Minibinder design review: bacterial S-adenosylmethionine decarboxylase proenzyme

The binder covers the face of a beta sheet on bacterial S-adenosylmethionine decarboxylase proenzyme, along with the target's N-terminal segment and the edge of a nearby helix. This surface mixes exposed leucines and phenylalanines with histidines and basic side chains. All structures and outcomes here are computed rather than measured, so real binding may differ.

Target sequence: MKRELLVQNPRPDGYHLMMELFGCDSEKINSRKFLHLLVKTAVKKAGLTNLGSRFHQFDPQGVTGFTLLAQSHISLHTWPEYGYLVLDIFTCGDQNQADSLADQFLQRLRPTRVSRQVVRKGFQYLRE

Starting binder, 84 residues: SEYIKVGNEIFELQVEIVKIYGQDNEDPEDKEKAKKKLIEAQKLHKKLVDMAKEKSGAALAYILVAAANYGTVLSVMAIILYSN

Predicted complex (target, then binder):
């Protein structure tokens, strides 16, 4: 297992999906436990290897967390007072896995508005 | 290739951090151990970024992808580890 986590000449492209979710349920996005379970379920459904998480509950409110995946990660920050969540999903070249993860957040949090941006990293320096 | 080795060391430190100070662990000694590993990982991350200045092609592409991925996680780890 440890050797399988080492990078063996990976594809030099990253798919970085950045999302802003507006109008989220404040109680859900202020719950470290809810968000951790959401991510665990999403990672399992996407077929990704979950290497561990840390979600921190701020006082008086708000959650910051990450989940480490093999060659990937998810991170998030929430502002329950605005119903607002920022989500970062980074995968090494696999758009379908990133989109699957994002869809779970949309299904579970049901934001009223979403902003989505994709940044590709590395790939453009190999091809023109 | 040295930049791949540095990248792997950063990732291994991230795995160690989450093993030491994973979800629901509130032990302050483990928190301090994780902080020390974070500092080490941050130094290696700076080294990796500095190596990009001398690279092109596939090597540069690898460094940019790895540095972005690891850097985001290290920043979130820092937010969490230095919070009360």
């Amino acid at each position: 297992m440890k050797r399988e986590l080492l990078v063996q000449n990976p594809r030099p492209d990253g798919y970085h999906l950045m999302m802003e979710l507006f109008g989220c349920d404040s109680e859900k996005i202020n719950s470290r436990k809810f968000l951790h379970l959401l991510v665990k379920t999403a990672v399992k459904k996407a077929g990704l290897t979950n290497l561990g998480s840390r979600f921190h509950q701020f006082d008086p409110q708000g959650v910051t967390g990450f989940t480490l995946l093999a060659q990937s990660h998810i991170s998030l920050h929430t502002w329950p007072e605005y119903g607002y969540l920022v989500l970062d999903i980074f995968t090494c070249g696999d758009q379908n896995q990133a989109d699957s993860l994002a869809d779970q957040f949309l299904q579970r949090l049901r934001p009223t508005r979403v902003s989505r941006q994709v940044v590709r990293k590395g790939f453009q320096y190999l091809r023109e | 290739s040295e930049y791949i080795k540095v990248g792997n060391e950063i990732f291994e430190l991230q795995v160690e951090i989450v093993k030491i100070y994973g979800q629901d662990n509130e032990d302050p000694e483990d928190k301090e151990k994780a902080k020390k590993k974070l500092i080490e990982a941050q130094k290696l991350h700076k080294k990796l970024v500095d190596m990009a200045k001398e690279k092109s092609g596939a090597a540069l592409a690898y460094i940019l992808v790895a540095a972005a991925n690891y850097g985001t996680v290290l920043s979130v780890m820092a937010i969490i580890l230095y919070s009360n």

The binder meets the target with its first and third helices and the loop after the first. Each variant is made from the current lead, initially this starting design, and compared with it.

The first variant makes E9→Q in the binder's first helix, where the glutamate has no steady target contact. Carrying it, the binder is predicted to attach about as firmly. The glutamine also stays off the target, so this charge probably matters little. The mutation is not kept.

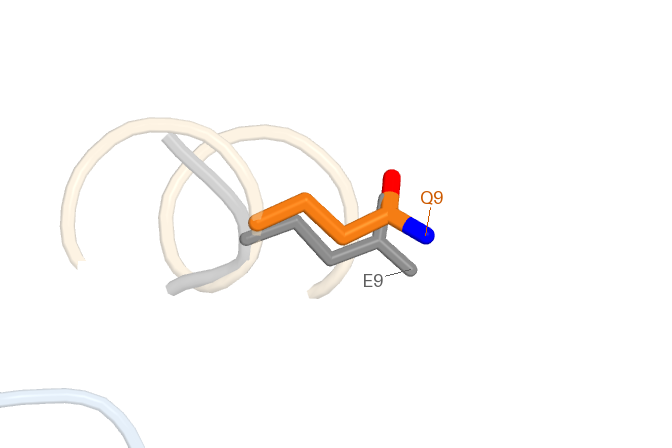
Binder E9→Q, with no target residue near enough to draw; close-ups show old side chains in gray, new ones in orange and target residues in blue. Here and below, any dashes link polar atoms that lie close in one sampled model; only those that persist from model to model count as bonds in the text.

Next come F11→M and N84→I. Binder F11 rests on target L51 and L68, while the backbone of terminal N84 hydrogen-bonds to target H56. Introducing both is expected to leave binding intact. The methionine shifts to target L5 and the isoleucine makes no lasting contact. Binder V18 now reaches target L68, which may compensate. The lead is unchanged.

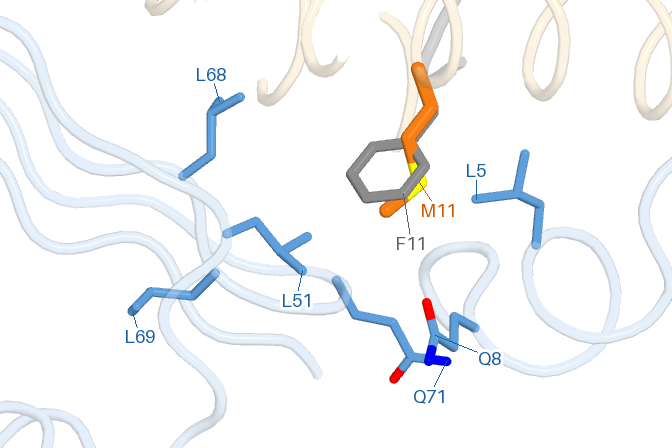
Binder F11→M among target L5, L51 and L68.

V18→Y replaces a first-helix valine lying against target G52, S53 and F66. Relative to the current lead, it seems to strongly disfavor complex formation in the model. The tyrosine loses target F66, and the adjoining binder loop loses hydrogen bonds from Y21 to target R54 and from Q23 to target S53. The ring is probably too large for so close an approach to the sheet. Valine stays.

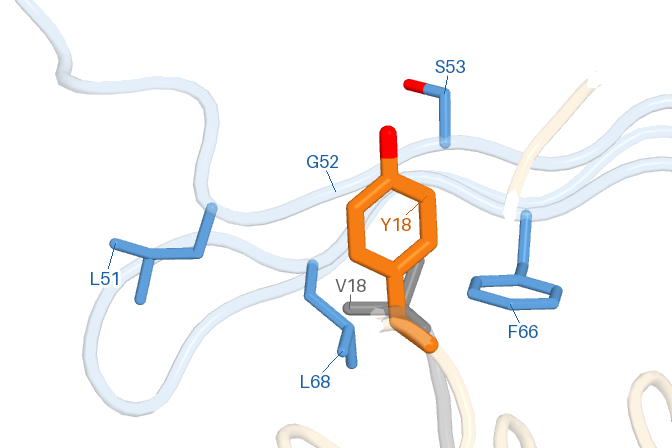
Binder V18→Y beside target G52, S53 and F66.

In the third helix, V76→A comes with I79→L. Binder V76 sits on target G65 and F66, and I79 grazes target F58, T64 and H77. Predicted binding trails that of the current lead. Leucine settles on target T64, but alanine no longer reaches target G65, and binder V73 loses target F66. An underfilled interface is plausible, though neither mutation is tested alone. Both are dropped.

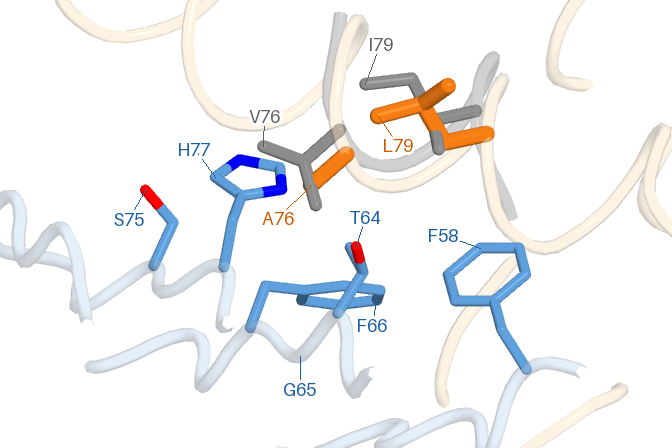
Binder V76→A and I79→L near target T64, G65 and F66.

Q23→W is paired with L64→E. In the binder's loop, Q23 touches target H36, R54 and F55 and hydrogen-bonds to the backbone of target S53 and F55; in the third helix, L64 touches target Y125. Think of the pair as a predicted upgrade to binding. The tryptophan keeps the S53 backbone bond and spreads over target R32, K33, H36 and F55. The glutamate adds target K121 and G122, and its charge may suit that lysine's neighborhood. Either could be responsible, and both enter the current lead.

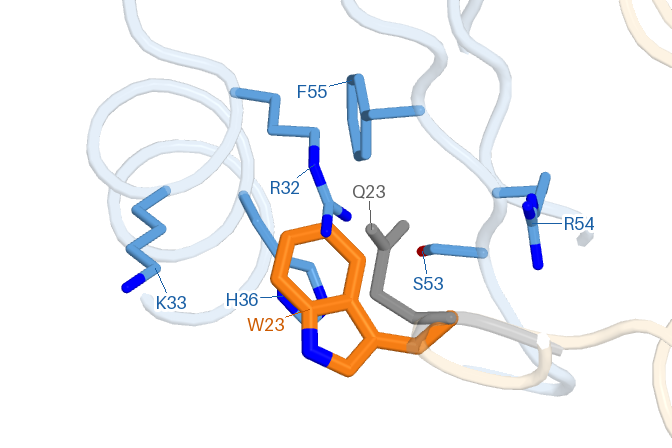
Binder Q23→W with target R32, K33, H36 and F55.

The next variant combines E9→Q, away from the interface, with W23→Q, which removes the ring from target R32, K33, H36 and F55. I'd call this neutral for predicted binding. Glutamine at 23 recovers its hydrogen bond to the target F55 backbone, perhaps offsetting the lost packing. That hints that binder E64 mattered in the earlier gain, although here it loses target K121 and G122 without evident cost. The lead stands.

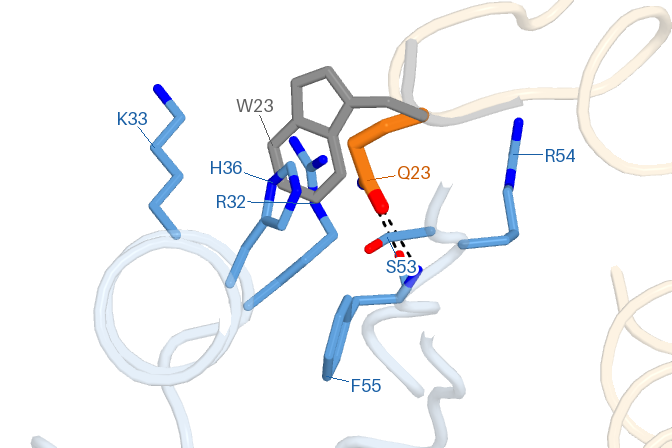
Binder W23→Q with target H36, R54 and F55.

W23→E and E64→L replace the same tryptophan and the glutamate lying against target K121, G122 and Y125. Carrying both, the binder is expected to attach less firmly. Binder E23 holds on only through its backbone, and L64 has no steady contact. Lost side-chain packing at either site could explain the decline, and neither mutation is kept.

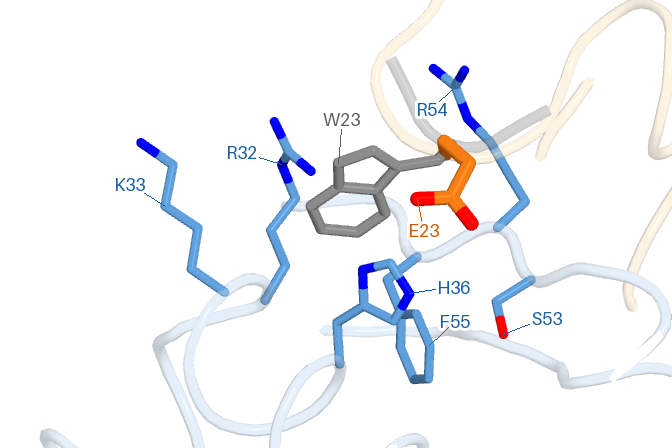
Binder W23→E near target R32, S53 and R54.

W23→Q again takes the ring off the target's helix, now with E29→K at a second-helix position that has no steady target contact. Introducing them is predicted to leave binding much as it is. Glutamine resumes its original contacts and lysine finds no partner, suggesting that position 23 can trade broad packing for a hydrogen bond. The lead is retained.

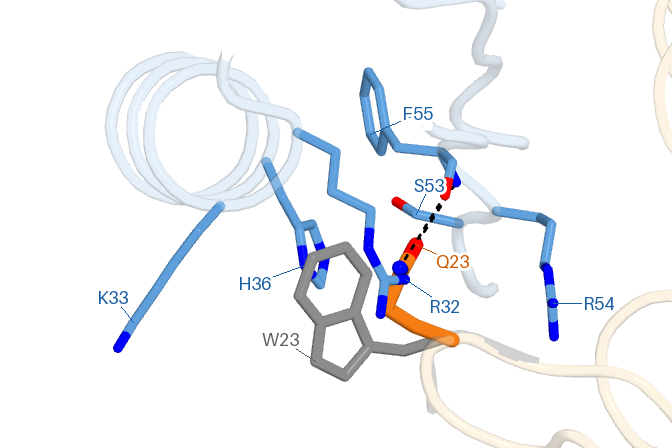
Binder W23→Q beside target R32, K33 and H36.

Another variant joins that W23→Q reversal to A68→D, at a third-helix alanine touching target F90 and K121. Relative to the current lead, modelled complex formation seems unaffected. Glutamine behaves as before, while aspartate forms a salt bridge with target K121 and a hydrogen bond with target H16. The cost of burying a charge, or binder A61 losing target P12 and G122, may cancel the benefit. Neither mutation is adopted.

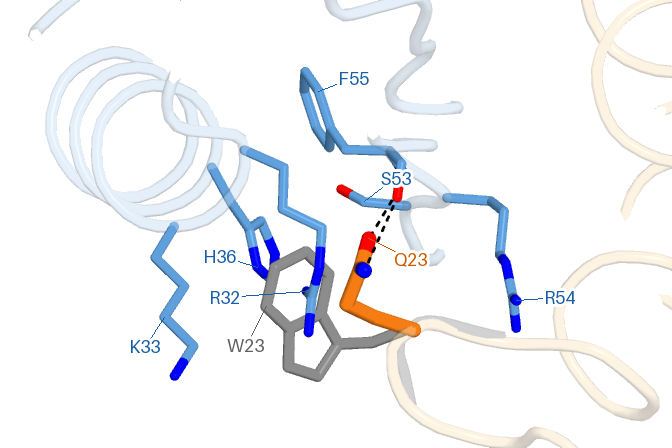
Binder W23→Q beside target S53, R54 and F55.

N25→T and V76→L alter a loop residue whose backbone bonds to target R54 and the valine over target G65 and F66. Predicted binding falls far behind that of the current lead. Threonine preserves the backbone bond, but leucine loses target G65. Binder I80 also leaves target T64, and binder D24 loses its salt bridge to target R32. The longer leucine may prop the helix off the sheet, though the loop mutation could contribute. Both are discarded.

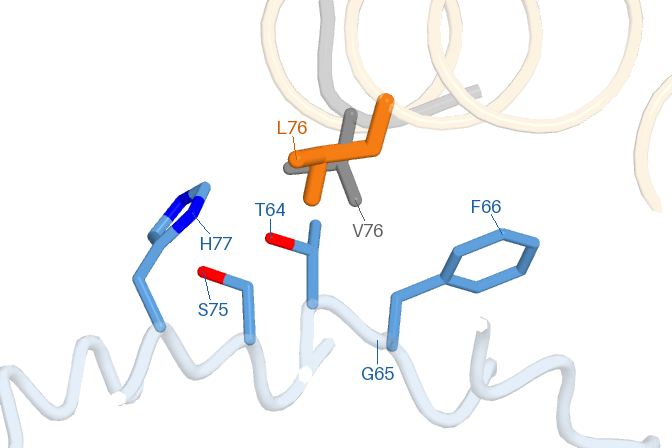
Binder V76→L over target T64, G65 and F66.

N8→M comes with A68→F. Binder N8 touches target V7 and hydrogen-bonds to the target Q8 backbone, while A68 meets target F90 and K121. Think of this as a downgrade to computed binding. Methionine cannot replace the amide's hydrogen bond and loses contact; phenylalanine trades target K121 for H16. A looser hold on the target's N-terminal segment or crowding at 68 could be responsible. The lead stays.

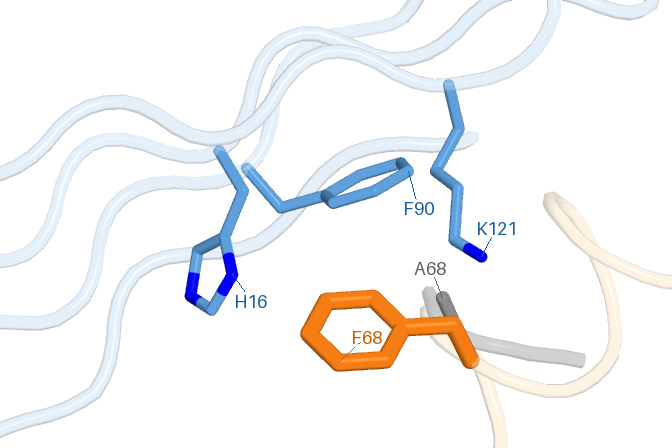
Binder A68→F with target H16, F90 and K121.

V15→W and N69→T change a first-helix valine touching target M1 and a third-helix asparagine that hydrogen-bonds to target H73 and touches F90. I'd call the pair a heavy loser for predicted binding. Tryptophan moves to target L51, and threonine keeps target F90 but loses the H73 bonds. Threonine may be too short to bond there, although the bulky tryptophan could share the blame. Neither is kept.

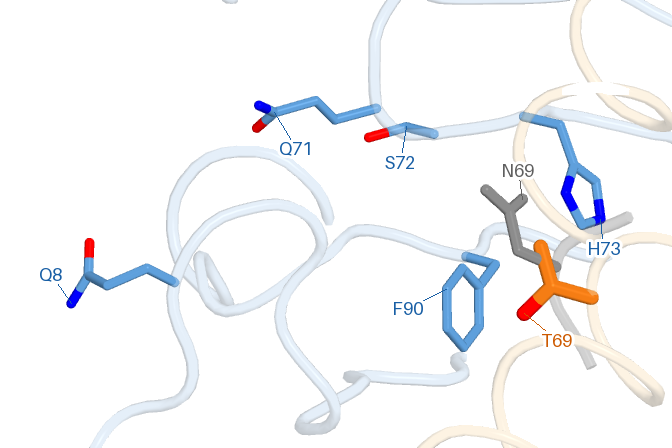
Binder N69→T near target Q71, H73 and F90.

V15→F replaces the same valine beside target M1, together with A58→V at a third-helix alanine that just brushes target L126. Carrying these, the binder is predicted to attach with similar firmness. Phenylalanine leaves M1 for target L6, L51 and L68, while binder V58 makes no steady contact. Losses at binder A61 and E64 may offset the new packing. The lead is unchanged.

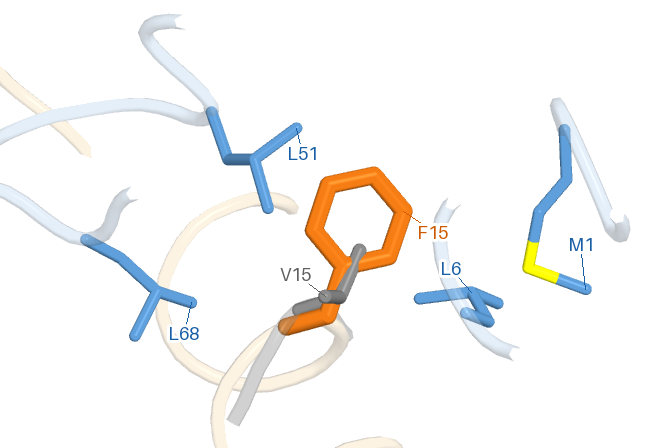
Binder V15→F among target M1, L6, L51 and L68.

D50→G removes a second-helix side chain with no lasting target contact. Introducing it is expected to leave binding intact. Glycine makes no contact either, and binder E64 again loses target K121 and G122 without penalty, so that packing appears dispensable. The mutation is not carried forward.

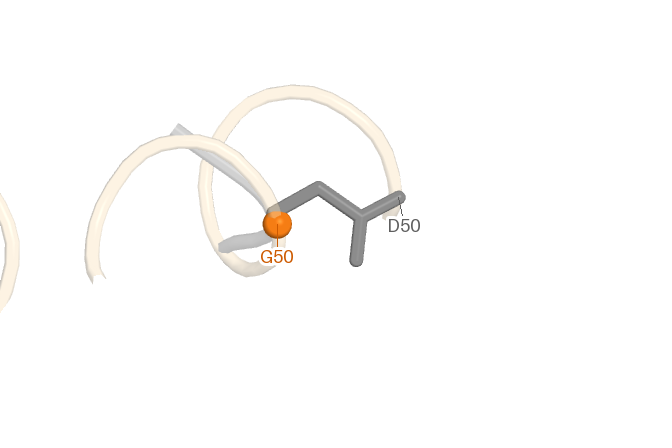
Binder D50→G, with no target residue near enough to draw.

V15→Y changes only the valine that touches target M1. Relative to the current lead, it seems to favor complex formation in the model. Tyrosine keeps M1 and adds target L51 and L68. Nearby, binder I4 gains target V7 and P10, and binder N8 gains target L6. The ring probably helps by linking the target's first residue to the leucines on the sheet, whereas tryptophan and phenylalanine, each tested alongside another mutation, let go of M1. This variant becomes the current lead.

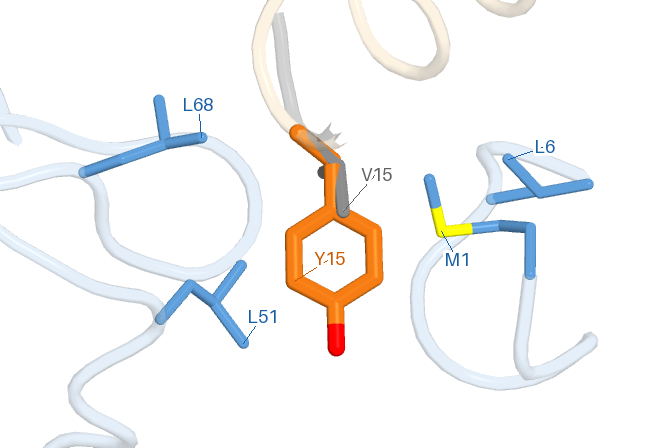
Binder V15→Y among target M1, L6, L51 and L68.

F11→D and A61→R replace a first-helix ring nestled among target M1, L5, L51 and L68 and a third-helix alanine against target P12 and G122. Computed binding trails that of the current lead by a wide margin. Aspartate touches only target L6, and arginine only target Y125. A charge probably suits the hydrophobic patch poorly, and arginine may not fit the alanine's space, but their effects cannot be separated. Both are rejected.

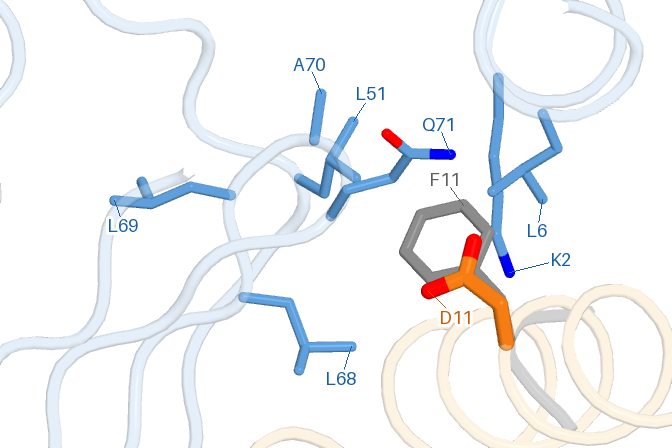
Binder F11→D near target L6, L51 and L68.

The best design overall carries V15→Y, Q23→W and L64→E, and is predicted to bind far better than the start, with a confidently modelled interface.

Final binder: SEYIKVGNEIFELQYEIVKIYGWDNEDPEDKEKAKKKLIEAQKLHKKLVDMAKEKSGAALAYIEVAAANYGTVLSVMAIILYSN

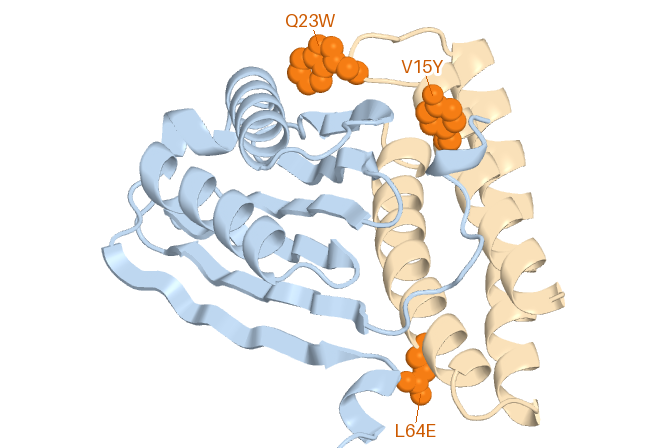
The final complex, with the target pale blue, the binder pale orange and the side chains changed from the start as orange spheres.

The predictions favor a binder that covers target M1, L51 and L68 with a tyrosine at 15 and a hydrophobic residue at 11, where phenylalanine serves and methionine appears tolerated. Where the binder's helices pass close to target G52, G65 and F66, they favor valine at 18 and 76. Binder 23 can be tryptophan or glutamine, both of which lie against target H36 and F55, while the surrounding loop holds target R54 through hydrogen bonds and a salt bridge from binder E26. Paired mutations support keeping the binder's hydrogen-bonding asparagines at 8 and 69, a small residue at 61 and glutamate at 64.

The clearest thing to avoid is a large ring at binder 18. Variants with alanine or leucine at 76, acids at 11 or 23, methionine at 8, arginine at 61, phenylalanine at 68, or threonine at 69 with tryptophan at 15 are also predicted to bind less well, though none of those mutations is isolated. Charge changes away from the interface, at binder 9, 29 and 50, show no predicted benefit.